# Substitutions in a nanobody against an HTH LuxR-type protein

The target, an HTH LuxR-type domain-containing protein from Enterobacterales: MQAFFSYDFTPYREVFPELPDAQLKTFVLYGQFYKVENIALKLDISVTTVYEHLNRVKEKHNITSLFELRLMFSSRTECHLLRKIDALLNI

The starting nanobody, numbered sequentially rather than by an antibody scheme: EVKLVESGGGLVQPGGSLRLSCAASGSNFILHVMGWYRQTPGKQRDLVADITSSGTIYYGDSVKGRFTISRDNTKNTVYLQMNSLKPEDTAVYYCYGIYDPDRFYWGQGTQVTVSS

Folding the sequences together gives this model.
Amino acid sequence: MQAFFSYDFTPYREVFPELPDAQLKTFVLYGQFYKVENIALKLDISVTTVYEHLNRVKEKHNITSLFELRLMFSSRTECHLLRKIDALLNI
Amino acid sequence: EVKLVESGGGLVQPGGSLRLSCAASGSNFILHVMGWYRQTPGKQRDLVADITSSGTIYYGDSVKGRFTISRDNTKNTVYLQMNSLKPEDTAVYYCYGIYDPDRFYWGQGTQVTVSS
């Protein structure tokens, strides 16, 4: 059974407002541990383009490794979520 | 140190064929992606085709059905068979290889000219 791919990237635009749409989509899937060939298939782009997008995200954030990319994804999404929860509870 | 060396460019008449080759030397590892892009003066570069070490292939829309990419992982070499060449295919063709997002490698380019 083939999984239906339907992804709403809108919540991640708030977490990463600095990223253009194409880079955001690639980075979010990468941060969720999709393999680069699967990302390319899902987004209908080349693996080269996936790598170019990830490299641009690295350059924008002065990150030197792929591990740090995934670390940034995890930490910023978690921090964003925790801040929204804290704001709701403090109302 | 990885070096990419292109060969096979030249002058050809419209409708003709050329075969480009690009060998990566100085590496004892397989490049994940090898491919070709082309540059015409005054225009944005154009992704022609690429191929992964597992055999996943991408073609740019303008070359689908006319160009064929292949690779030999044991030689770290990528090939581009260009058939049914058109004047608009005239460009400098650059070989590239990617190990990971930090390690991109580029050739010096080879001129392909399609003219009657």

The site is mostly helical. Target V47, T48 and Y51 offer packing surface, while target E37, E52 and K58 supply charges. The binder's CDR1 meets E37, V47 and Y51, its CDR2 covers E37 and I45 through T48, and its CDR3 reaches T48, Y51, K58 and L66. All structures and binding outcomes here are computed, not measured.

## Trial 1: I98→V

Problem: How would binding shift if the binder took on I98→V in CDR3?

Solution: It is predicted to stay about the same. The shorter valine keeps target Y51 but loses T48. Binder V33 and F104 also lose their packing against Y51, while the binder's P101 backbone gains a hydrogen bond to target N55, perhaps compensating. The starting design remains the template, the design on which the next substitution is made.

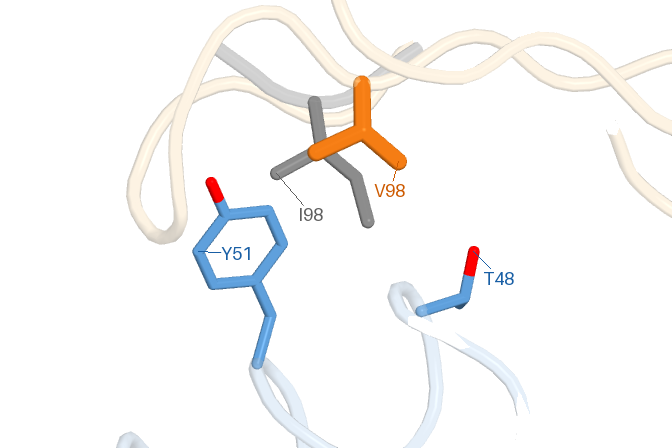
I98→V beside target T48 and Y51, with the old side chain gray, the new one orange and target residues blue. Throughout, dashed lines are the polar contacts of just the one model drawn; the text follows the consensus of the predictions, so the two can differ.

## Trial 2: H32→K

Problem: Is the CDR1 variant H32→K worth synthesizing for tighter binding?

Solution: Probably not, as predicted binding looks unchanged. Histidine hydrogen-bonds to target E37 and Y51 and rests against Y51, whereas lysine makes no lasting contact. The bond from binder P101 to target N55 appears again and may offset the loss.

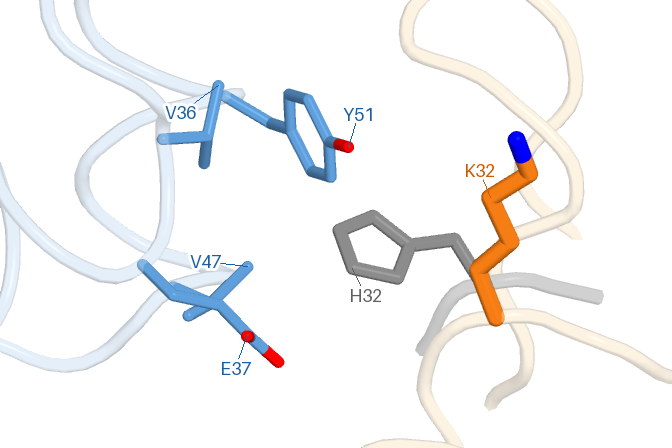
H32→K with target V36, E37, V47 and Y51.

## Trial 3: H32→F

Problem: Is the H32→F variant worse at binding than the template?

Solution: Yes, it is predicted to be worse, and it cannot be placed reliably on the target. Phenylalanine cannot make histidine's hydrogen bonds, but lysine loses them without penalty. The likelier trouble is a rigid, nonpolar ring near target E37.

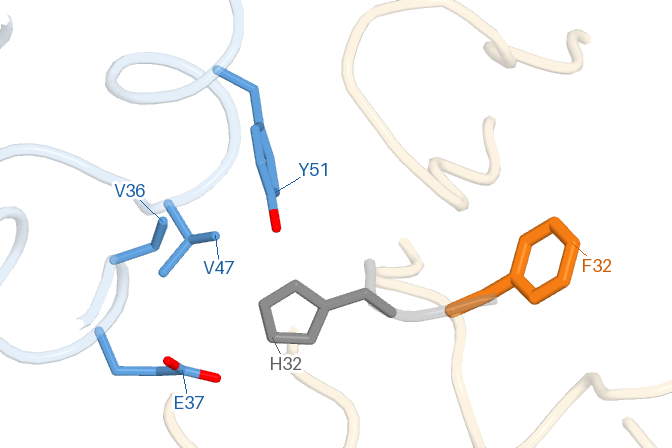
H32→F with target V36, E37, V47 and Y51.

## Trial 4: F104→W

Problem: Does F104→W in CDR3 undermine what the template does well?

Solution: No, it is predicted to build on it. Phenylalanine touches only target Y51, while the larger indole spans T48, Y51 and E52. Binder V33 loses its Y51 contact, and binder P101 bonds to target N55. That bond also occurs in neutral variants, so broader packing is the likelier source of the gain. W104 joins the template.

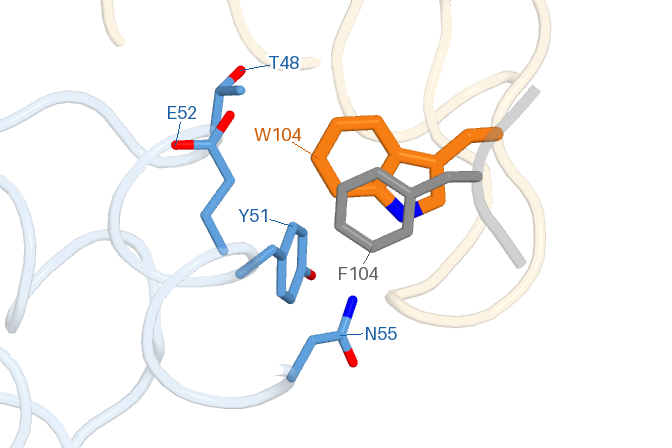
F104→W with target T48, Y51, E52 and N55.

## Trial 5: Y99→T

Problem: How would binding shift with Y99→T in CDR3?

Solution: It is expected to weaken. Neither residue touches the target consistently, so the contacts do not explain this. Tyrosine may help shape the loop.

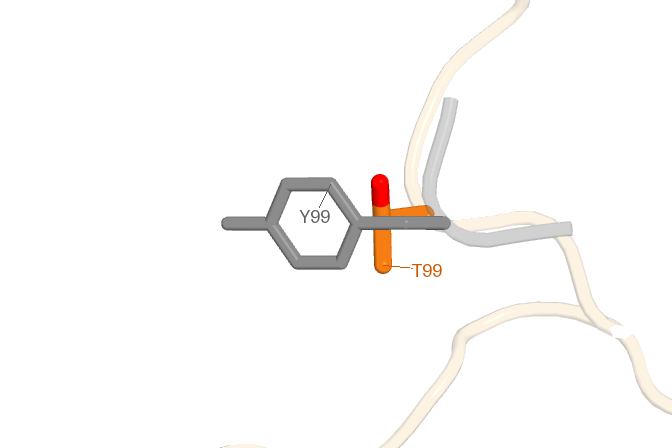
Y99→T, with no target residue near enough to draw.

## Trial 6: D102→N

Problem: If tighter binding is the goal, is D102→N in CDR3 worth making?

Solution: Probably not, since computed binding holds level. The salt bridge to target K58 becomes a hydrogen bond, and the amide adds another to the backbone of target T64. The new bonding plausibly makes up for the lost charge pairing.

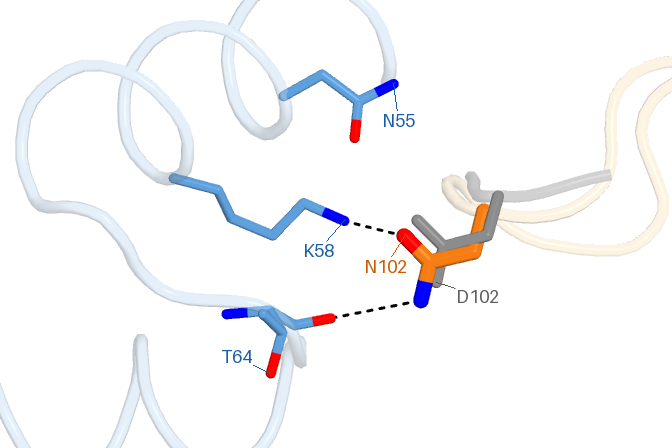
D102→N with target N55, K58 and T64.

## Trial 7: D50→G

Problem: Does the CDR2 variant D50→G bind worse than the template?

Solution: Yes, it is predicted to be far worse. Aspartate hydrogen-bonds to both the backbone and the side chain of target T48. Glycine has no side chain to do this, and no dependable binding arrangement emerges, suggesting that an anchor is lost.

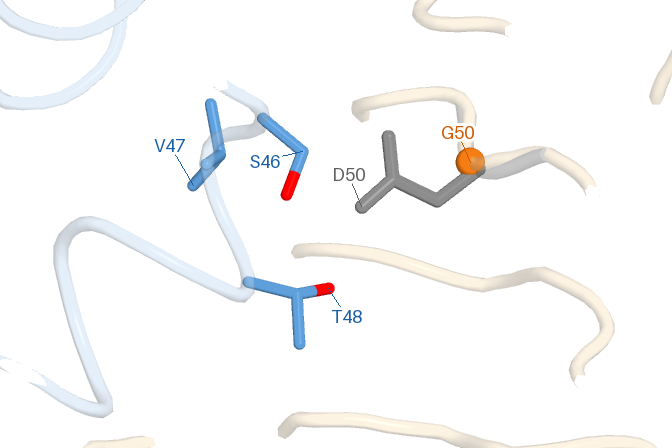
D50→G overlaid on the template's pose, with target S46, V47 and T48.

## Trial 8: S54→E

Problem: Does S54→E in CDR2 undercut the template's strengths?

Solution: No, modelled binding keeps pace. Serine's hydrogen bond to target E37 gives way to two negative charges close together, and binder T52 loses its own bond to E37. These contacts do not explain the tolerance, though solvent may screen the repulsion.

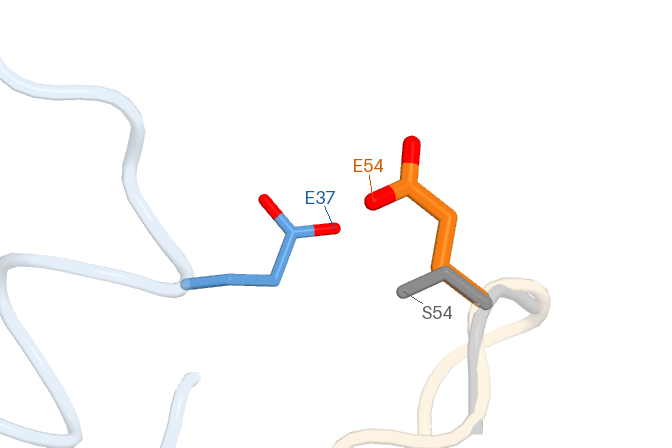
S54→E with target E37.

## Trial 9: T56→L

Problem: How would binding respond to T56→L in CDR2?

Solution: It is predicted to strengthen. Threonine only grazes target E37 and L41, whereas leucine lies against both. Its longer hydrocarbon side chain probably suits L41 and the aliphatic stem of E37. The template now carries L56 and W104.

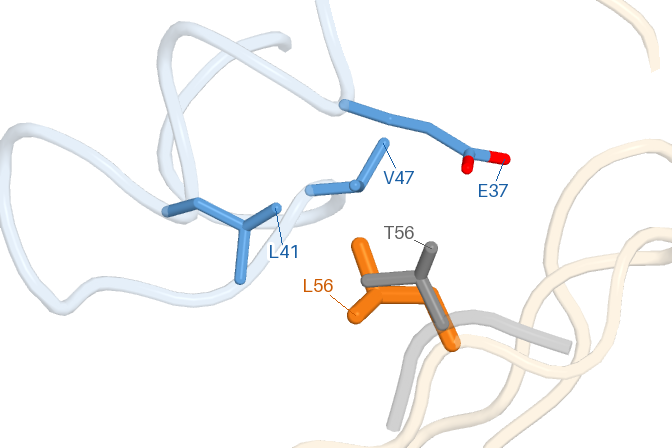
T56→L with target E37, L41 and V47.

## Trial 10: S54→N

Problem: Is S54→N worth synthesizing to tighten binding?

Solution: Probably not, because predicted binding is about the same. Asparagine keeps serine's hydrogen bond to target E37 and adds packing there. With glutamate also neutral, this binder position seems permissive. The template keeps serine.

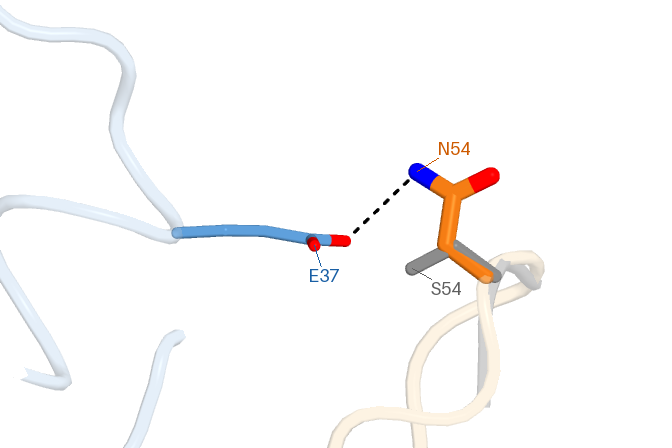
S54→N with target E37.

## Trial 11: D50→R

Problem: Is the D50→R variant a poorer binder than the template?

Solution: Yes, computed binding is much poorer. A long, positive side chain replaces the short carboxylate bonded to target T48, and the binder's placement becomes uncertain. Arginine probably cannot accept those hydrogen bonds and may also crowd the site.

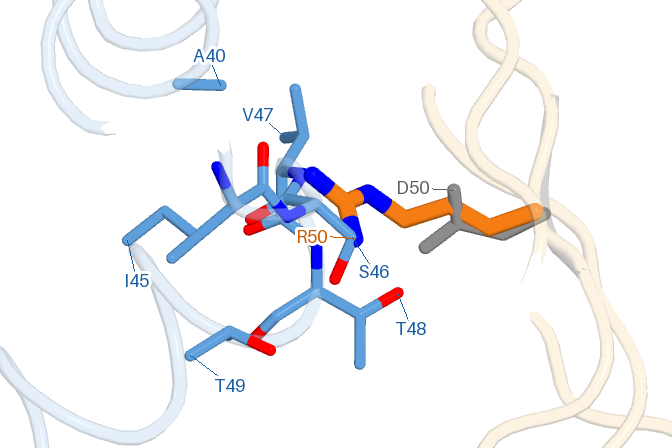
D50→R overlaid on the template's pose, with target A40 and I45 through T49.

## Trial 12: P101→G

Problem: Does P101→G in CDR3 undermine what the template already achieves?

Solution: No, it is predicted to improve on it. Glycine gives up proline's packing against target Y51 and L66 but keeps the backbone hydrogen bond to N55. Neighbouring binder D102 now rests against target S65 and bonds to the backbone of L66. A more flexible loop may let D102 settle closer. G101 joins L56 and W104 in the template.

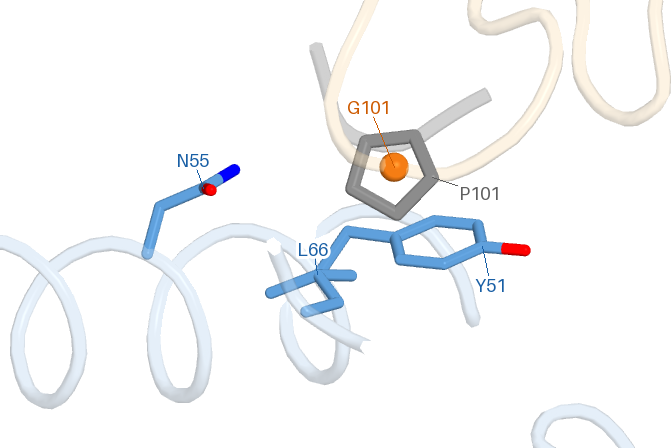
P101→G with target Y51, N55 and L66.

## Trial 13: Y96→D

Problem: How would binding shift if CDR3 took on Y96→D?

Solution: It is expected to weaken sharply. Tyrosine both hydrogen-bonds to target T48 and presses against it, while the variant has no well-defined position on the target. Aspartate probably lacks the reach and surface for these roles.

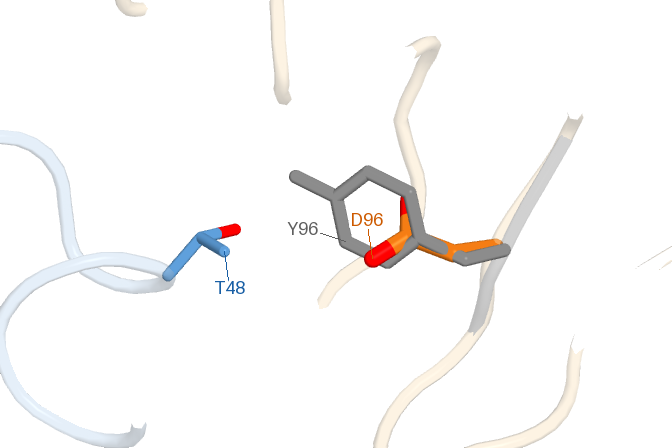
Y96→D overlaid on the template's pose, with target T48.

## Trial 14: D50→T

Problem: Is D50→T worth making for tighter binding?

Solution: No, it is predicted to bind far worse, and no trustworthy complex emerges. Threonine is small and polar, but its hydroxyl apparently cannot replace a carboxylate that engages both the backbone and the side chain of target T48.

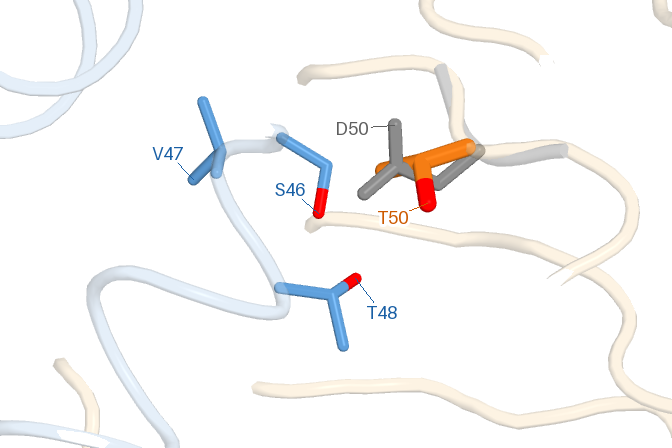
D50→T overlaid on the template's pose, with target S46, V47 and T48.

## Trial 15: V33→Q

Problem: Is the CDR1 variant V33→Q worse at binding than the template?

Solution: Yes, modelled binding is much worse. In the current template, valine sits against target V47 and Y51. With glutamine the binder cannot be positioned reliably, perhaps because a longer, polar side chain fits poorly against this hydrophobic patch.

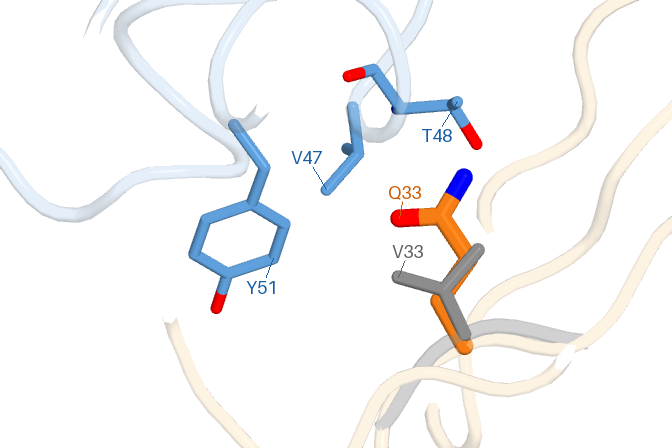
V33→Q overlaid on the template's pose, with target V47, T48 and Y51.

## Trial 16: D50→N

Problem: Does D50→N undermine the template's strengths?

Solution: Yes, predicted binding falls steeply. The binder shifts, and in place of aspartate's bonds to target T48, asparagine merely brushes target L71 and S74. Binder Y37 and Y58 lose their packing against target T48 and I45, respectively. Asparagine nearly matches aspartate in shape, so the carboxylate itself seems to matter.

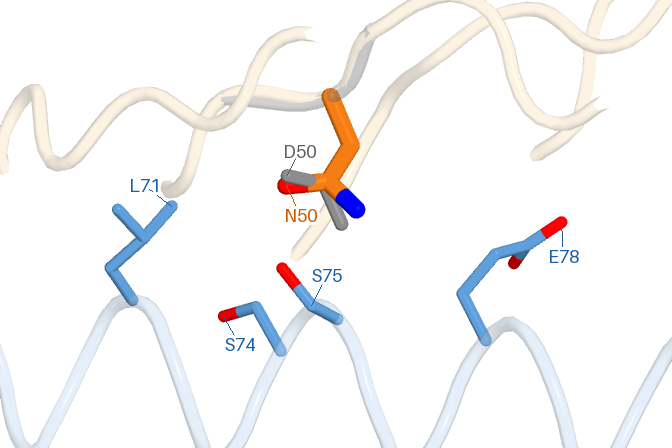
D50→N with the template overlaid on the variant's pose, beside target L71, S74, S75 and E78.

## Trial 17: D50→W

Problem: How would binding change with D50→W?

Solution: It is predicted to weaken greatly, leaving no convincing placement. The bulky indole cannot accept aspartate's hydrogen bonds from target T48. Small and large replacements alike fare badly, which points to the missing carboxylate as the shared cause.

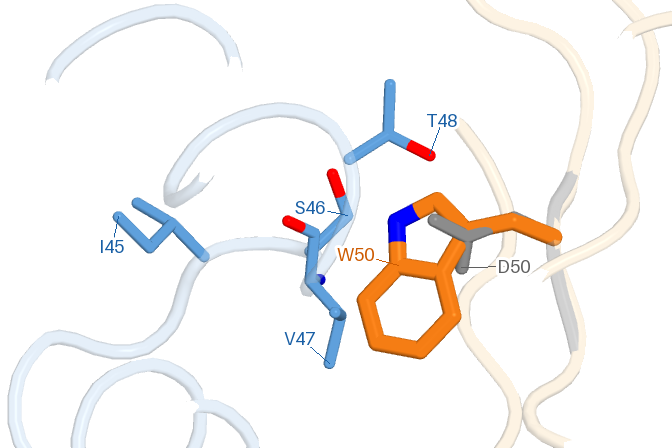
D50→W overlaid on the template's pose, with target I45, S46, V47 and T48.

## The design with T56→L, P101→G and F104→W

The best design overall carries these three substitutions and is predicted to bind far better than the start, with a confidently modelled interface.

Its sequence: EVKLVESGGGLVQPGGSLRLSCAASGSNFILHVMGWYRQTPGKQRDLVADITSSGLIYYGDSVKGRFTISRDNTKNTVYLQMNSLKPEDTAVYYCYGIYDGDRWYWGQGTQVTVSS

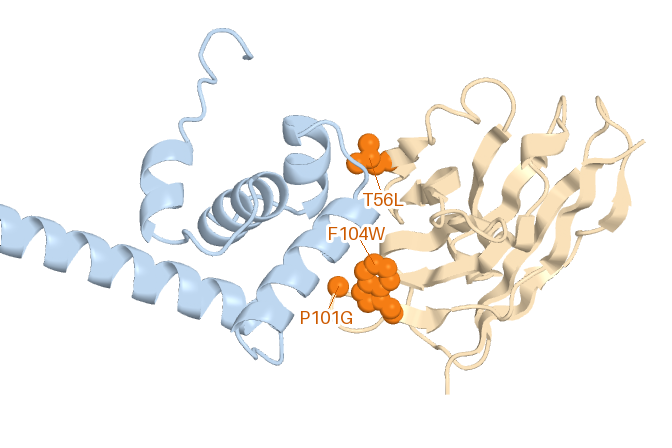
The whole complex, with the target pale blue, the binder pale orange and the substituted positions 56, 101 and 104 as orange spheres.

## What this target wants from a binder

The predictions favor a core built around target T48 and the V47/Y51 patch. Binder D50 supplies a short carboxylate for T48, Y96 adds a ring and a hydroxyl there, and V33 offers a compact hydrophobic side chain to the patch.

Around that core, they favor leucine at binder position 56 against target E37 and L41, tryptophan at 104 across target T48, Y51 and E52, and glycine at 101, which seems to help binder D102 reach target S65 and L66. The binder tolerates lysine at 32, glutamate or asparagine at 54, valine at 98 and asparagine at 102, without predicted gain.

The predictions argue most strongly against replacing binder D50, even with asparagine, and against Y96→D and V33→Q. They also disfavor H32→F and Y99→T, even though Y99 makes no lasting contact with the target.